Scientist: What surface does this binder cover on its target, Repetin from Amycolatopsis?

Colleague: A face made mostly of strands, with hydrophobic and charged side chains and loops along its edge. The 84-residue minibinder lays its own strands and loops across it. Every structure and binding outcome here is computed rather than measured.

Scientist: The target sequence is: MKLKAKIAAVAVLAVAAGTLGATQATATQAAGSAVIGSAGGPLTFPAYEGEPVRFDFAAFGEPGKSSGRFHVNHLTKDGKLVADFEGKVDCVSRDGDLAVLTGVIERADIPAFPVNVVGRRVGFSVRDVPRGHDRIGWSWGYGGFEQDVLPCTGPVPFFETSTGGYLVR

The starting binder is: MRLLSAEEEEVDLNSLEEAEEYIREKYGDEIEKIKKLEMKDPNLSLYIVKLKDGIVAFVQAEEKDGKIYLYILYFDEDIEEFLR

Computed backbone of the complex, before any changes:
């Protein structure tokens, strides 16, 4: 009887169901952010200076309801594969022109790195710069793939791209 | 949605404005729907191209140093909400 009594006990507040009916739209309106594009350029880390990287995103949604893909490619200066990996986006969060997204690696080819990274979460940040080159950050740039990465967690966008760009909306 | 492949090509175009016509010629009769997304950077254009076989191409056109480049991501899923 508590289910019926619970409803009856709040009957006056439930008469504002018209306003609760307005909140029904939250279940049917899939409003969210998007991070779409491809950008990169030569790295500036001392150990990897001049080595091209490219970060491809098609990421959509909001925390708790996100989807999409990420793809990362890293070559030596003479075009030899250093890393190529991709995976599924599990969280997108946006604040204006800045977005953070995370996802789980599903495929990886990293010839000189003996550890299997499939199943690990990585994080990215993206800054859509109106009058300049977009910026990106990635979680393994400091401390590697061994770090725990929480959903929608990423570093500041520390890298200025020189080619490509993103739509962040 | 699954990423099927990624491509890059330099295209012989005179300006970024010619990218949509090039894309229409590239895919031809396979195009079911094409939509241009607004980019803040004037040197970039982004197109979502739905093909008849269900493949969706995200085509980014970039004008850099007097040249035009396409960066294309192919996906195996129709994402209608991204075309709105």
């Amino acid at each position: 009887m508590k289910l019926k009594a619970k409803i009856a006990a709040v009957a006056v507040l439930a008469v504002a169901a018209g306003t609760l009916g307005a909140t029904q739209a939250t279940a049917t309106q899939a409003a969210g952010s998007a991070v779409i594009g491809s950008a990169g350029g030569p790295l500036t880390f001392p150990a990897y200076e001049g080595e091209p990287v490219r970060f491809d995103f098609a990421a959509f949604g909001e925390p708790g309801k996100s989807s999409g893909r990420f793809h990362v490619n890293h070559l030596t200066k003479d075009g030899k594969l250093v890393a190529d990996f991709e995976g599924k986006v599990d969280c997108v969060s946006r604040d204006g022109d800045l977005a953070v997204l995370t996802g789980v690696i599903e495929r990886a080819d990293i010839p000189a790195f003996p550890v299997n990274v499939v199943g690990r979460r990585v994080g990215f940040s993206v800054r859509d710069v109106p009058r300049g080159h977009d910026r990106i950050g990635w979680s393994w740039g400091y401390g590697g793939f061994e770090q725990d990465v929480l959903p929608c967690t990423g570093p500041v966008p520390f890298f200025e791209t020189s080619t490509g760009g993103y739509l962040v909306r | 949605m699954r990423l099927l492949s990624a491509e890059e090509e330099e295209v012989d175009l005179n300006s970024l404005e010619e990218a949509e016509e090039y894309i229409r010629e590239k895919y031809g009769d396979e195009i079911e729907k094409i939509k241009k997304l607004e980019m803040k950077d004037p040197n970039l254009s982004l197109y979502i191209v739905k093909l008849k076989d269900g493949i969706v191409a995200f085509v980014q056109a970039e004008e850099k140093d007097g040249k035009i480049y396409l960066y294309i991501l192919y996906f195996d899923e129709d994402i209608e909400e991204f075309l709105r």

Each round mutates the template, our best binder so far. Does p.Glu62Lys reduce its predicted hold?

Colleague: Yes, the predicted hold is reduced. Binder Glu62 hydrogen-bonds to target Thr163 and the Gly164 backbone, whereas lysine only grazes that region, and the pose shifts. This loop probably suits a hydrogen-bond acceptor, which lysine's side chain is not.

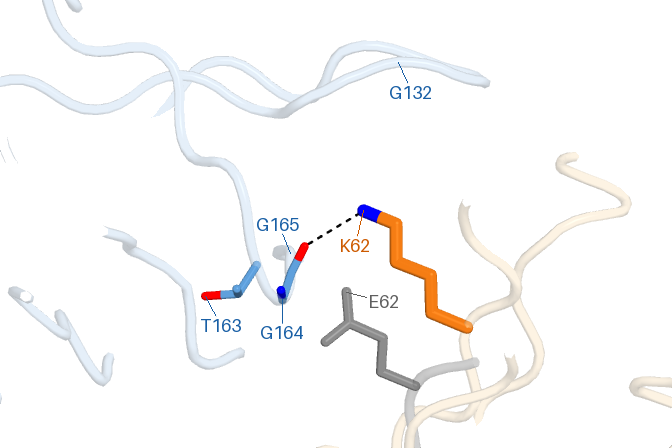
Binder p.Glu62Lys, old side chain gray and new orange, with target Gly132, Thr163, Gly164 and Gly165 in blue. These views use one predicted model apiece and draw its polar contacts as dashes; only those that persist from model to model count as bonds in the text.

Scientist: Does p.Lys64Asn make it a weaker binder?

Colleague: No, predicted binding is about unchanged, so the template stays. Binder Lys64 hydrogen-bonds to the target's Ser162 backbone, while asparagine merely brushes Thr163. That bond seems dispensable.

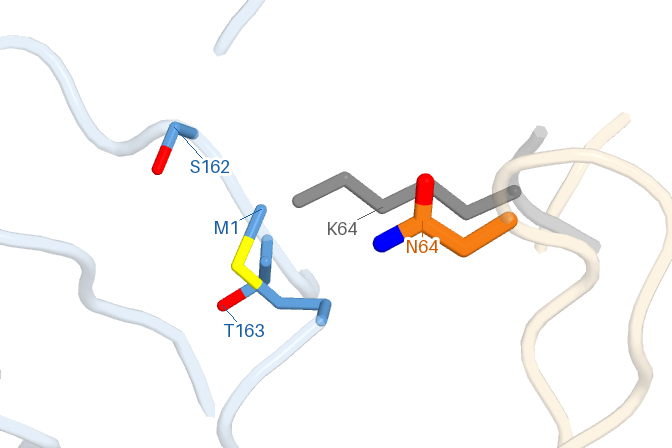
Binder p.Lys64Asn beside target Ser162 and Thr163.

Scientist: Is binding gained or reduced with p.Tyr71Trp+p.Leu73Tyr?

Colleague: Reduced, in the prediction. Binder Tyr71 and Leu73 rest against target Arg54 and Asp56, respectively. Tryptophan instead hydrogen-bonds to target Ser38 and Asp56, and the new tyrosine to the Gly37 and Phe57 backbones. These added bonds don't explain the decline, and neither mutation is isolated.

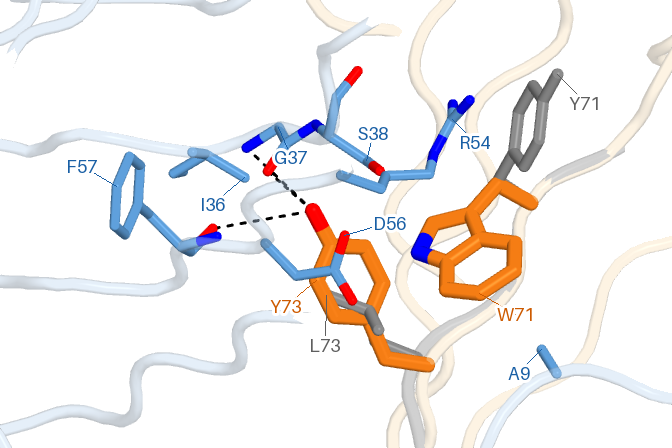
Binder p.Tyr71Trp+p.Leu73Tyr near target Gly37, Ser38, Arg54, Asp56 and Phe57, with the old binder overlaid on the new pose.

Scientist: Is p.Lys40Phe+p.Leu46Ile better, worse or the same as the template?

Colleague: Far worse, as modelled. In the template, binder Lys40 forms salt bridges with target Asp97 and Asp128, and binder Leu46 leans on target Ile36. The variant has no reliable placement. Losing the charge pairing may matter, but either mutation could contribute.

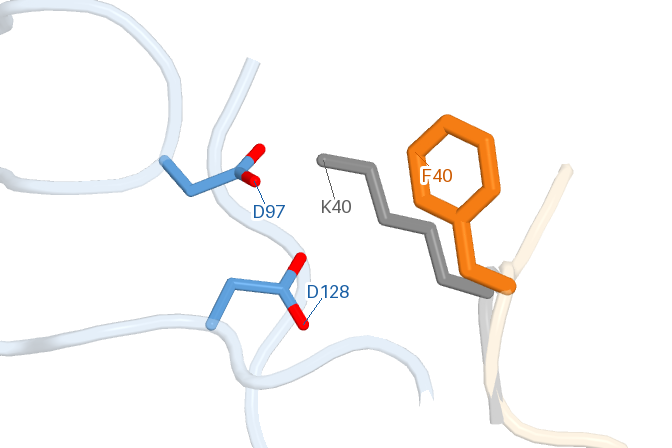
Binder p.Lys40Phe overlaid on the template's pose, beside target Asp97 and Asp128.

Scientist: How does p.Lys40Met rank against the template?

Colleague: Far below it in predicted binding, with no trustworthy pose. Methionine has roughly lysine's shape without its charge, so the two target aspartates probably disfavor a nonpolar neighbor.

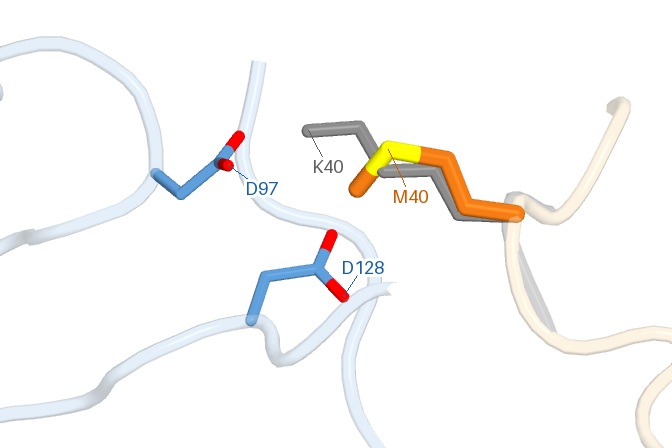
Binder p.Lys40Met overlaid on the template's pose, beside target Asp97 and Asp128.

Scientist: Does p.Lys64Leu loosen the hold?

Colleague: No, the computed hold is much the same, and the template stays. Leuc­ine skims target Ser162 and Thr163 without lysine's hydrogen bond, again suggesting a tolerant position.

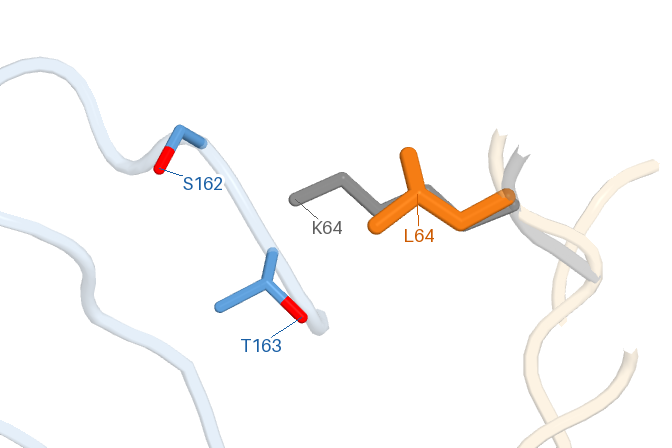
Binder p.Lys64Leu beside target Ser162 and Thr163.

Scientist: Does p.Lys40Met+p.Gln60Lys weaken the binder?

Colleague: Yes, it is predicted to be far weaker, and its placement is uncertain. The pair replaces the binder's salt-bridging lysine and a glutamine that hydrogen-bonds to the target's Ser38 backbone. Since p.Lys40Met alone is already very damaging, this says little about p.Gln60Lys.

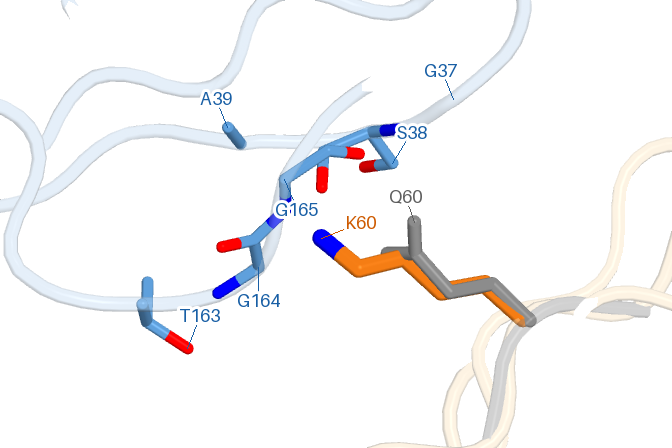
Binder p.Gln60Lys overlaid on the template's pose, near target Gly37, Ser38 and Gly165.

Scientist: Does binding rise or fall with p.Gln60Asn?

Colleague: It is predicted to fall. The bond to the target's Ser38 backbone gives way to glancing contact with Gly37, Ser38 and Gly165. Asparagine keeps the amide but is one carbon shorter, so reach appears to matter.

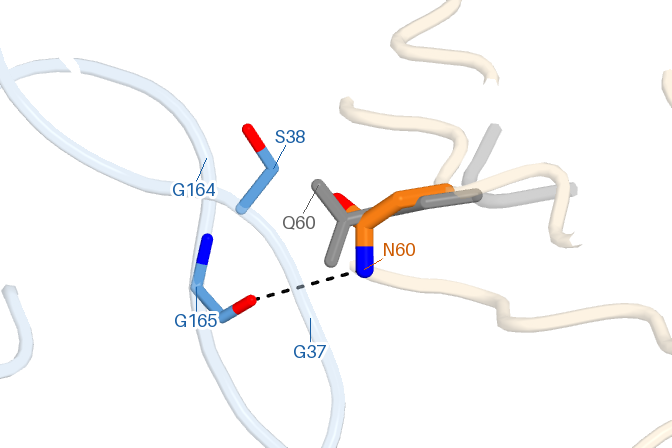
Binder p.Gln60Asn among target Gly37, Ser38, Gly164 and Gly165.

Scientist: Is p.Arg2Pro+p.Glu62Ile better, worse or the same?

Colleague: Far worse by prediction, with no dependable pose. Binder Arg2 hardly reaches target Arg69, while binder Glu62 bonds to target Thr163 and Gly164. Isoleucine's side chain cannot make those bonds, and proline restricts the backbone; either could be responsible.

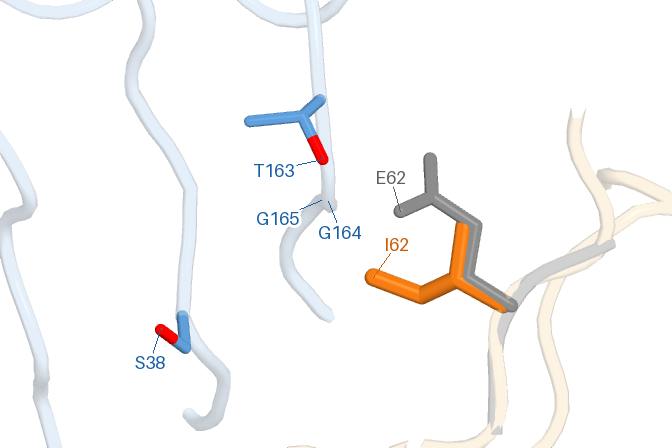
Binder p.Glu62Ile overlaid on the template's pose, near target Ser38, Thr163 and Gly164.

Scientist: Where does p.Glu77Gly rank?

Colleague: Above the template in predicted binding, so it becomes the new template. Neither residue in this binder loop steadily touches the target, though binder Tyr71 gains a hydrogen bond to target Asp56. Glycine might let the loop settle differently, but the contacts don't establish why.

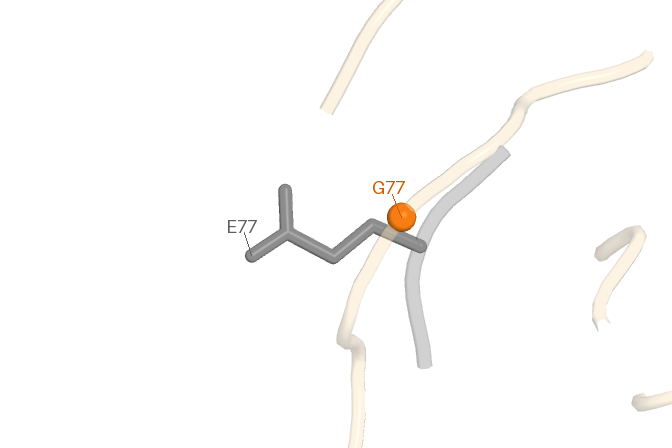
Binder p.Glu77Gly, with no target residue close enough to draw.

Scientist: Does p.Gln60His+p.Leu73Met reduce this template's hold?

Colleague: Yes, the expected hold drops sharply, and no credible pose emerges. In this template, binder Gln60 bonds to the backbones of target Ser38 and Gly165, and binder Leu73 lies against target Asp56. Histidine may not match glutamine's geometry, but the two effects cannot be separated.

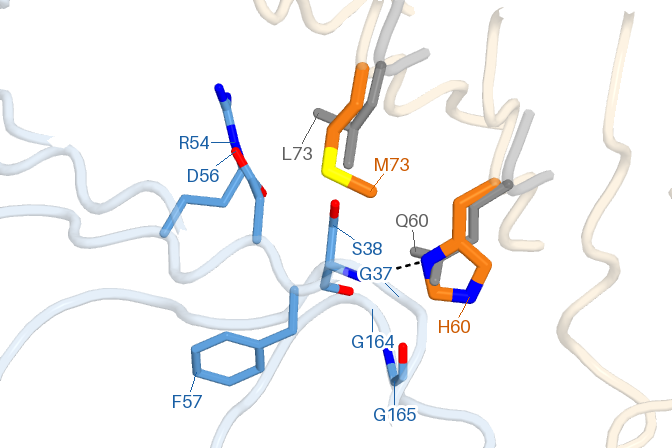
Binder p.Gln60His+p.Leu73Met near target Ser38, Asp56 and Gly165.

Scientist: Does p.Gln60Arg+p.Tyr71Glu give a weaker binder?

Colleague: Yes, far weaker as computed. Binder Gln60's backbone partners and Tyr71's hydrogen bond are exchanged for salt bridges in a different pose: arginine with target Asp56, glutamate with target Arg54. The new arginine also sits near Arg54, so repulsion may offset the attraction.

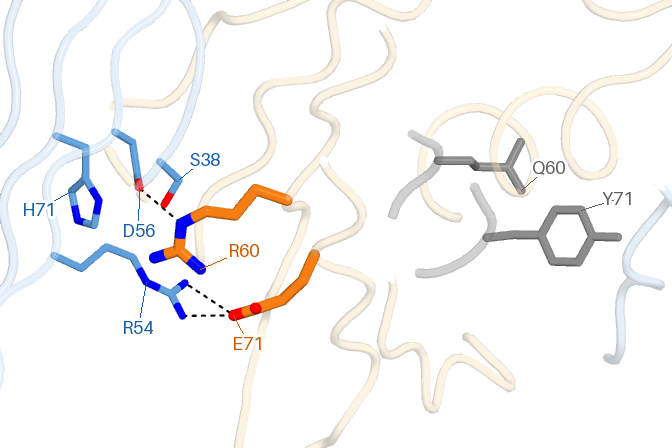
Binder p.Gln60Arg+p.Tyr71Glu near target Ser38, Arg54 and Asp56, with the old binder overlaid on the new pose.

Scientist: Is binding gained or reduced with p.Lys40Ser?

Colleague: Neither; it is predicted to be about level, so the template keeps lysine. Serine gives up the salt bridges but hydrogen-bonds to target Asp128 and still meets Pro130, while binder Pro42 gains contact with target Arg131. A polar group can apparently stand in for the charge.

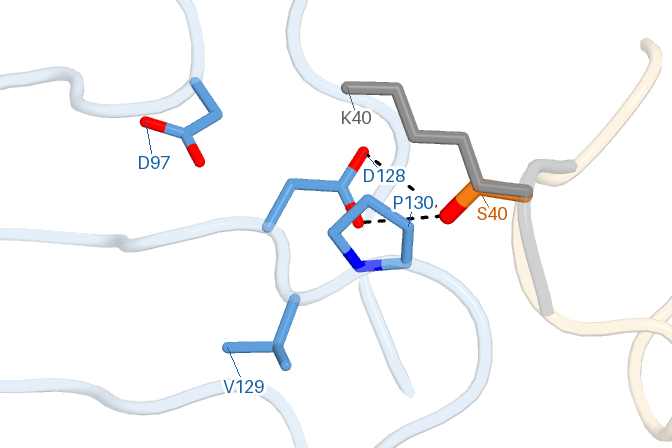
Binder p.Lys40Ser beside target Asp97, Asp128 and Pro130.

Scientist: Is p.Tyr71Leu better, worse or the same?

Colleague: Far worse in the prediction. Leucine still touches target Ser38 and Arg54 but loses tyrosine's packing and hydrogen bond with Asp56. Binder Gln60 also loses its bond to target Gly165, and a salt bridge gained between binder Glu8 and target Arg54 seemingly cannot compensate.

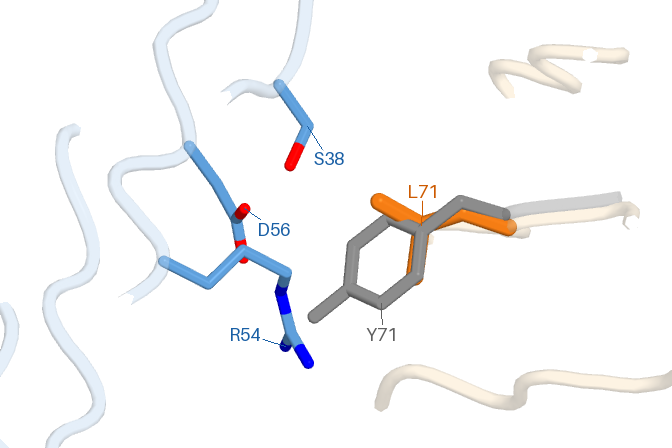
Binder p.Tyr71Leu beside target Ser38, Arg54 and Asp56.

Scientist: How should p.Met39Asn+p.Tyr71Asp be ranked?

Colleague: Far below the template, as modelled, with its pose unresolved. Binder Met39 normally nestles against target Tyr166 and Leu167, which probably suit asparagine less. Aspartate replacing binder Tyr71 could also repel target Asp56. Neither explanation is isolated.

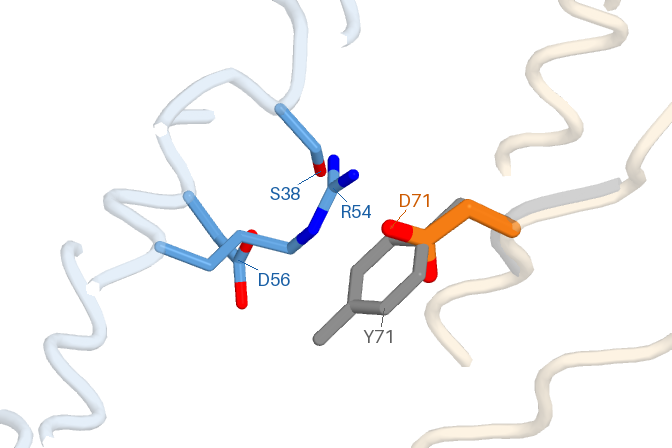
Binder p.Tyr71Asp overlaid on the template's pose, beside target Ser38, Arg54 and Asp56.

Scientist: Does p.Lys40Ser+p.Phe58Lys loosen the hold?

Colleague: Yes, the predicted hold is greatly reduced, with no reliable placement. Binder Phe58 covers target Ile36, Ala58 and Phe60. Because p.Lys40Ser alone is tolerated, the likely cause is putting a charge against that hydrophobic patch.

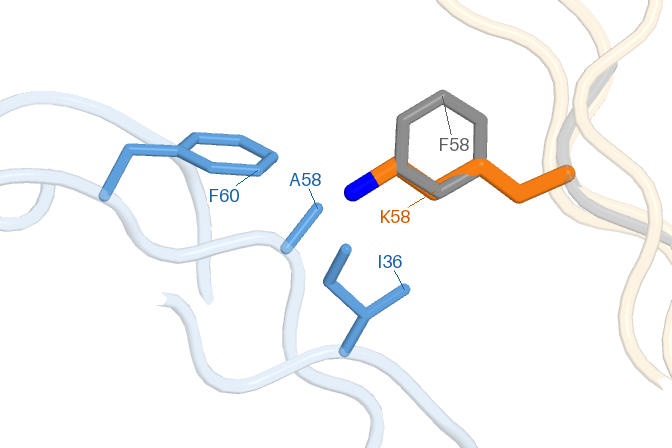
Binder p.Phe58Lys overlaid on the template's pose, beside target Ile36, Ala58 and Phe60.

Scientist: Does p.Arg2Tyr+p.Leu37Gln weaken binding?

Colleague: Yes, predicted binding is weaker. Tyrosine loses binder Arg2's faint contact with target Arg69. Glutamine keeps leucine's contact with target Leu167 and adds a hydrogen bond to Arg169. The pose shifts, but the contacts offer no clear cause.

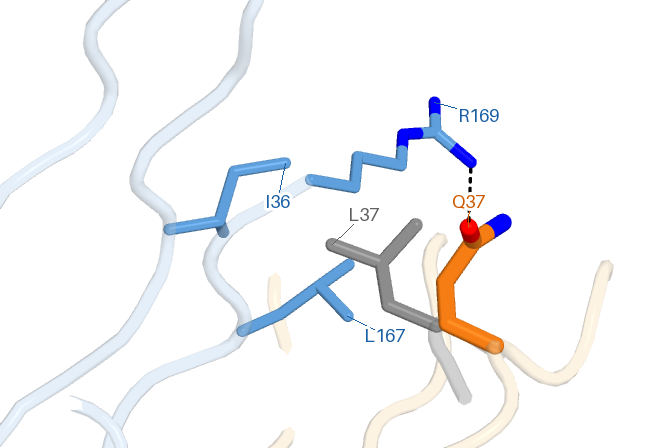
Binder p.Leu37Gln beside target Ile36, Leu167 and Arg169.

Scientist: Is binding gained or reduced with p.Lys40Ser+p.Phe58Met?

Colleague: Gained, by a large predicted margin, and both mutations enter the template. Serine again bonds to target Asp128 in place of the salt bridges. Methionine keeps phenylalanine's contact with target Ile36, exchanging Ala58 and Phe60 for Gly37. Meanwhile, binder Leu37 leaves target Leu167, and binder Gln60 loses its bond to target Gly165. Serine alone changes little, which points to methionine, at least alongside serine. Its flexible, nonpolar chain may fit better than a rigid ring.

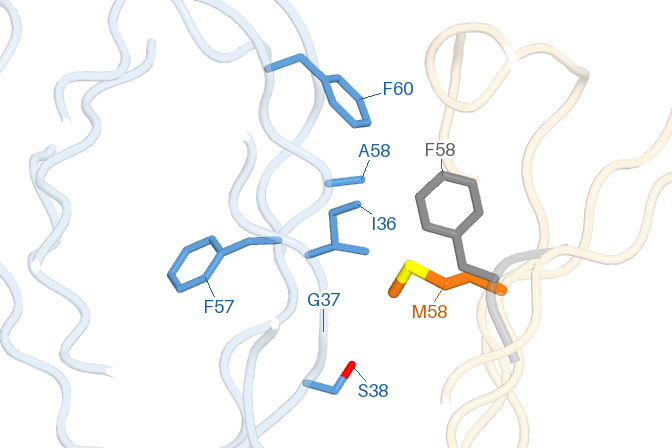
Binder p.Phe58Met near target Ile36, Gly37, Ala58 and Phe60.

Scientist: Which design is best overall?

Colleague: The one carrying p.Lys40Ser+p.Phe58Met+p.Glu77Gly, which has a confidently modelled interface and ranks far above the start. Its sequence is: MRLLSAEEEEVDLNSLEEAEEYIREKYGDEIEKIKKLEMSDPNLSLYIVKLKDGIVAMVQAEEKDGKIYLYILYFDGDIEEFLR

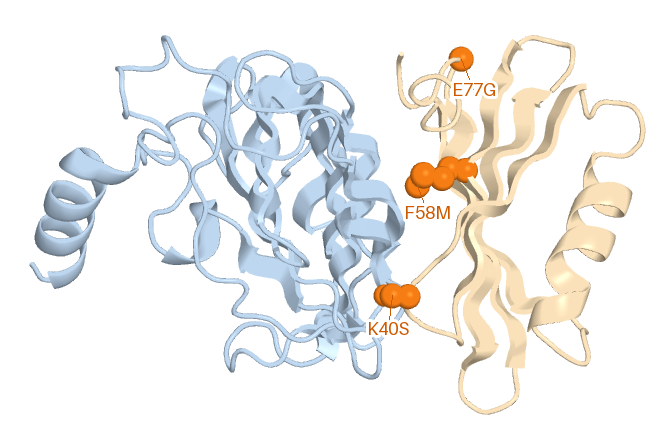
The whole final complex, target pale blue and binder pale orange, with side chains that differ from the start as orange spheres.

Scientist: So what does this target want from a binder?

Colleague: The predictions favor nonpolar packing beside well-placed hydrogen bonds. On the binder, that means methionine at 58 against target Ile36, tyrosine at 71 reaching target Asp56, glutamine at 60 for the target's Ser38 backbone, and glutamate at 62 for target Thr163 and Gly164. Binder position 40 suits a polar partner for target Asp128, either serine or lysine. Glycine is favored at binder position 77, while 64 tolerates both substitutions tried. Binder Met39, Leu46 and Leu73 supply further packing, though none is varied alone.

The predictions disfavor a nonpolar residue at binder position 40, lysine at 58 or 62, a shorter amide at 60, and leucine at 71. They also caution against choosing mutations just for new hydrogen bonds or salt bridges, since several variants gain those and still rank lower.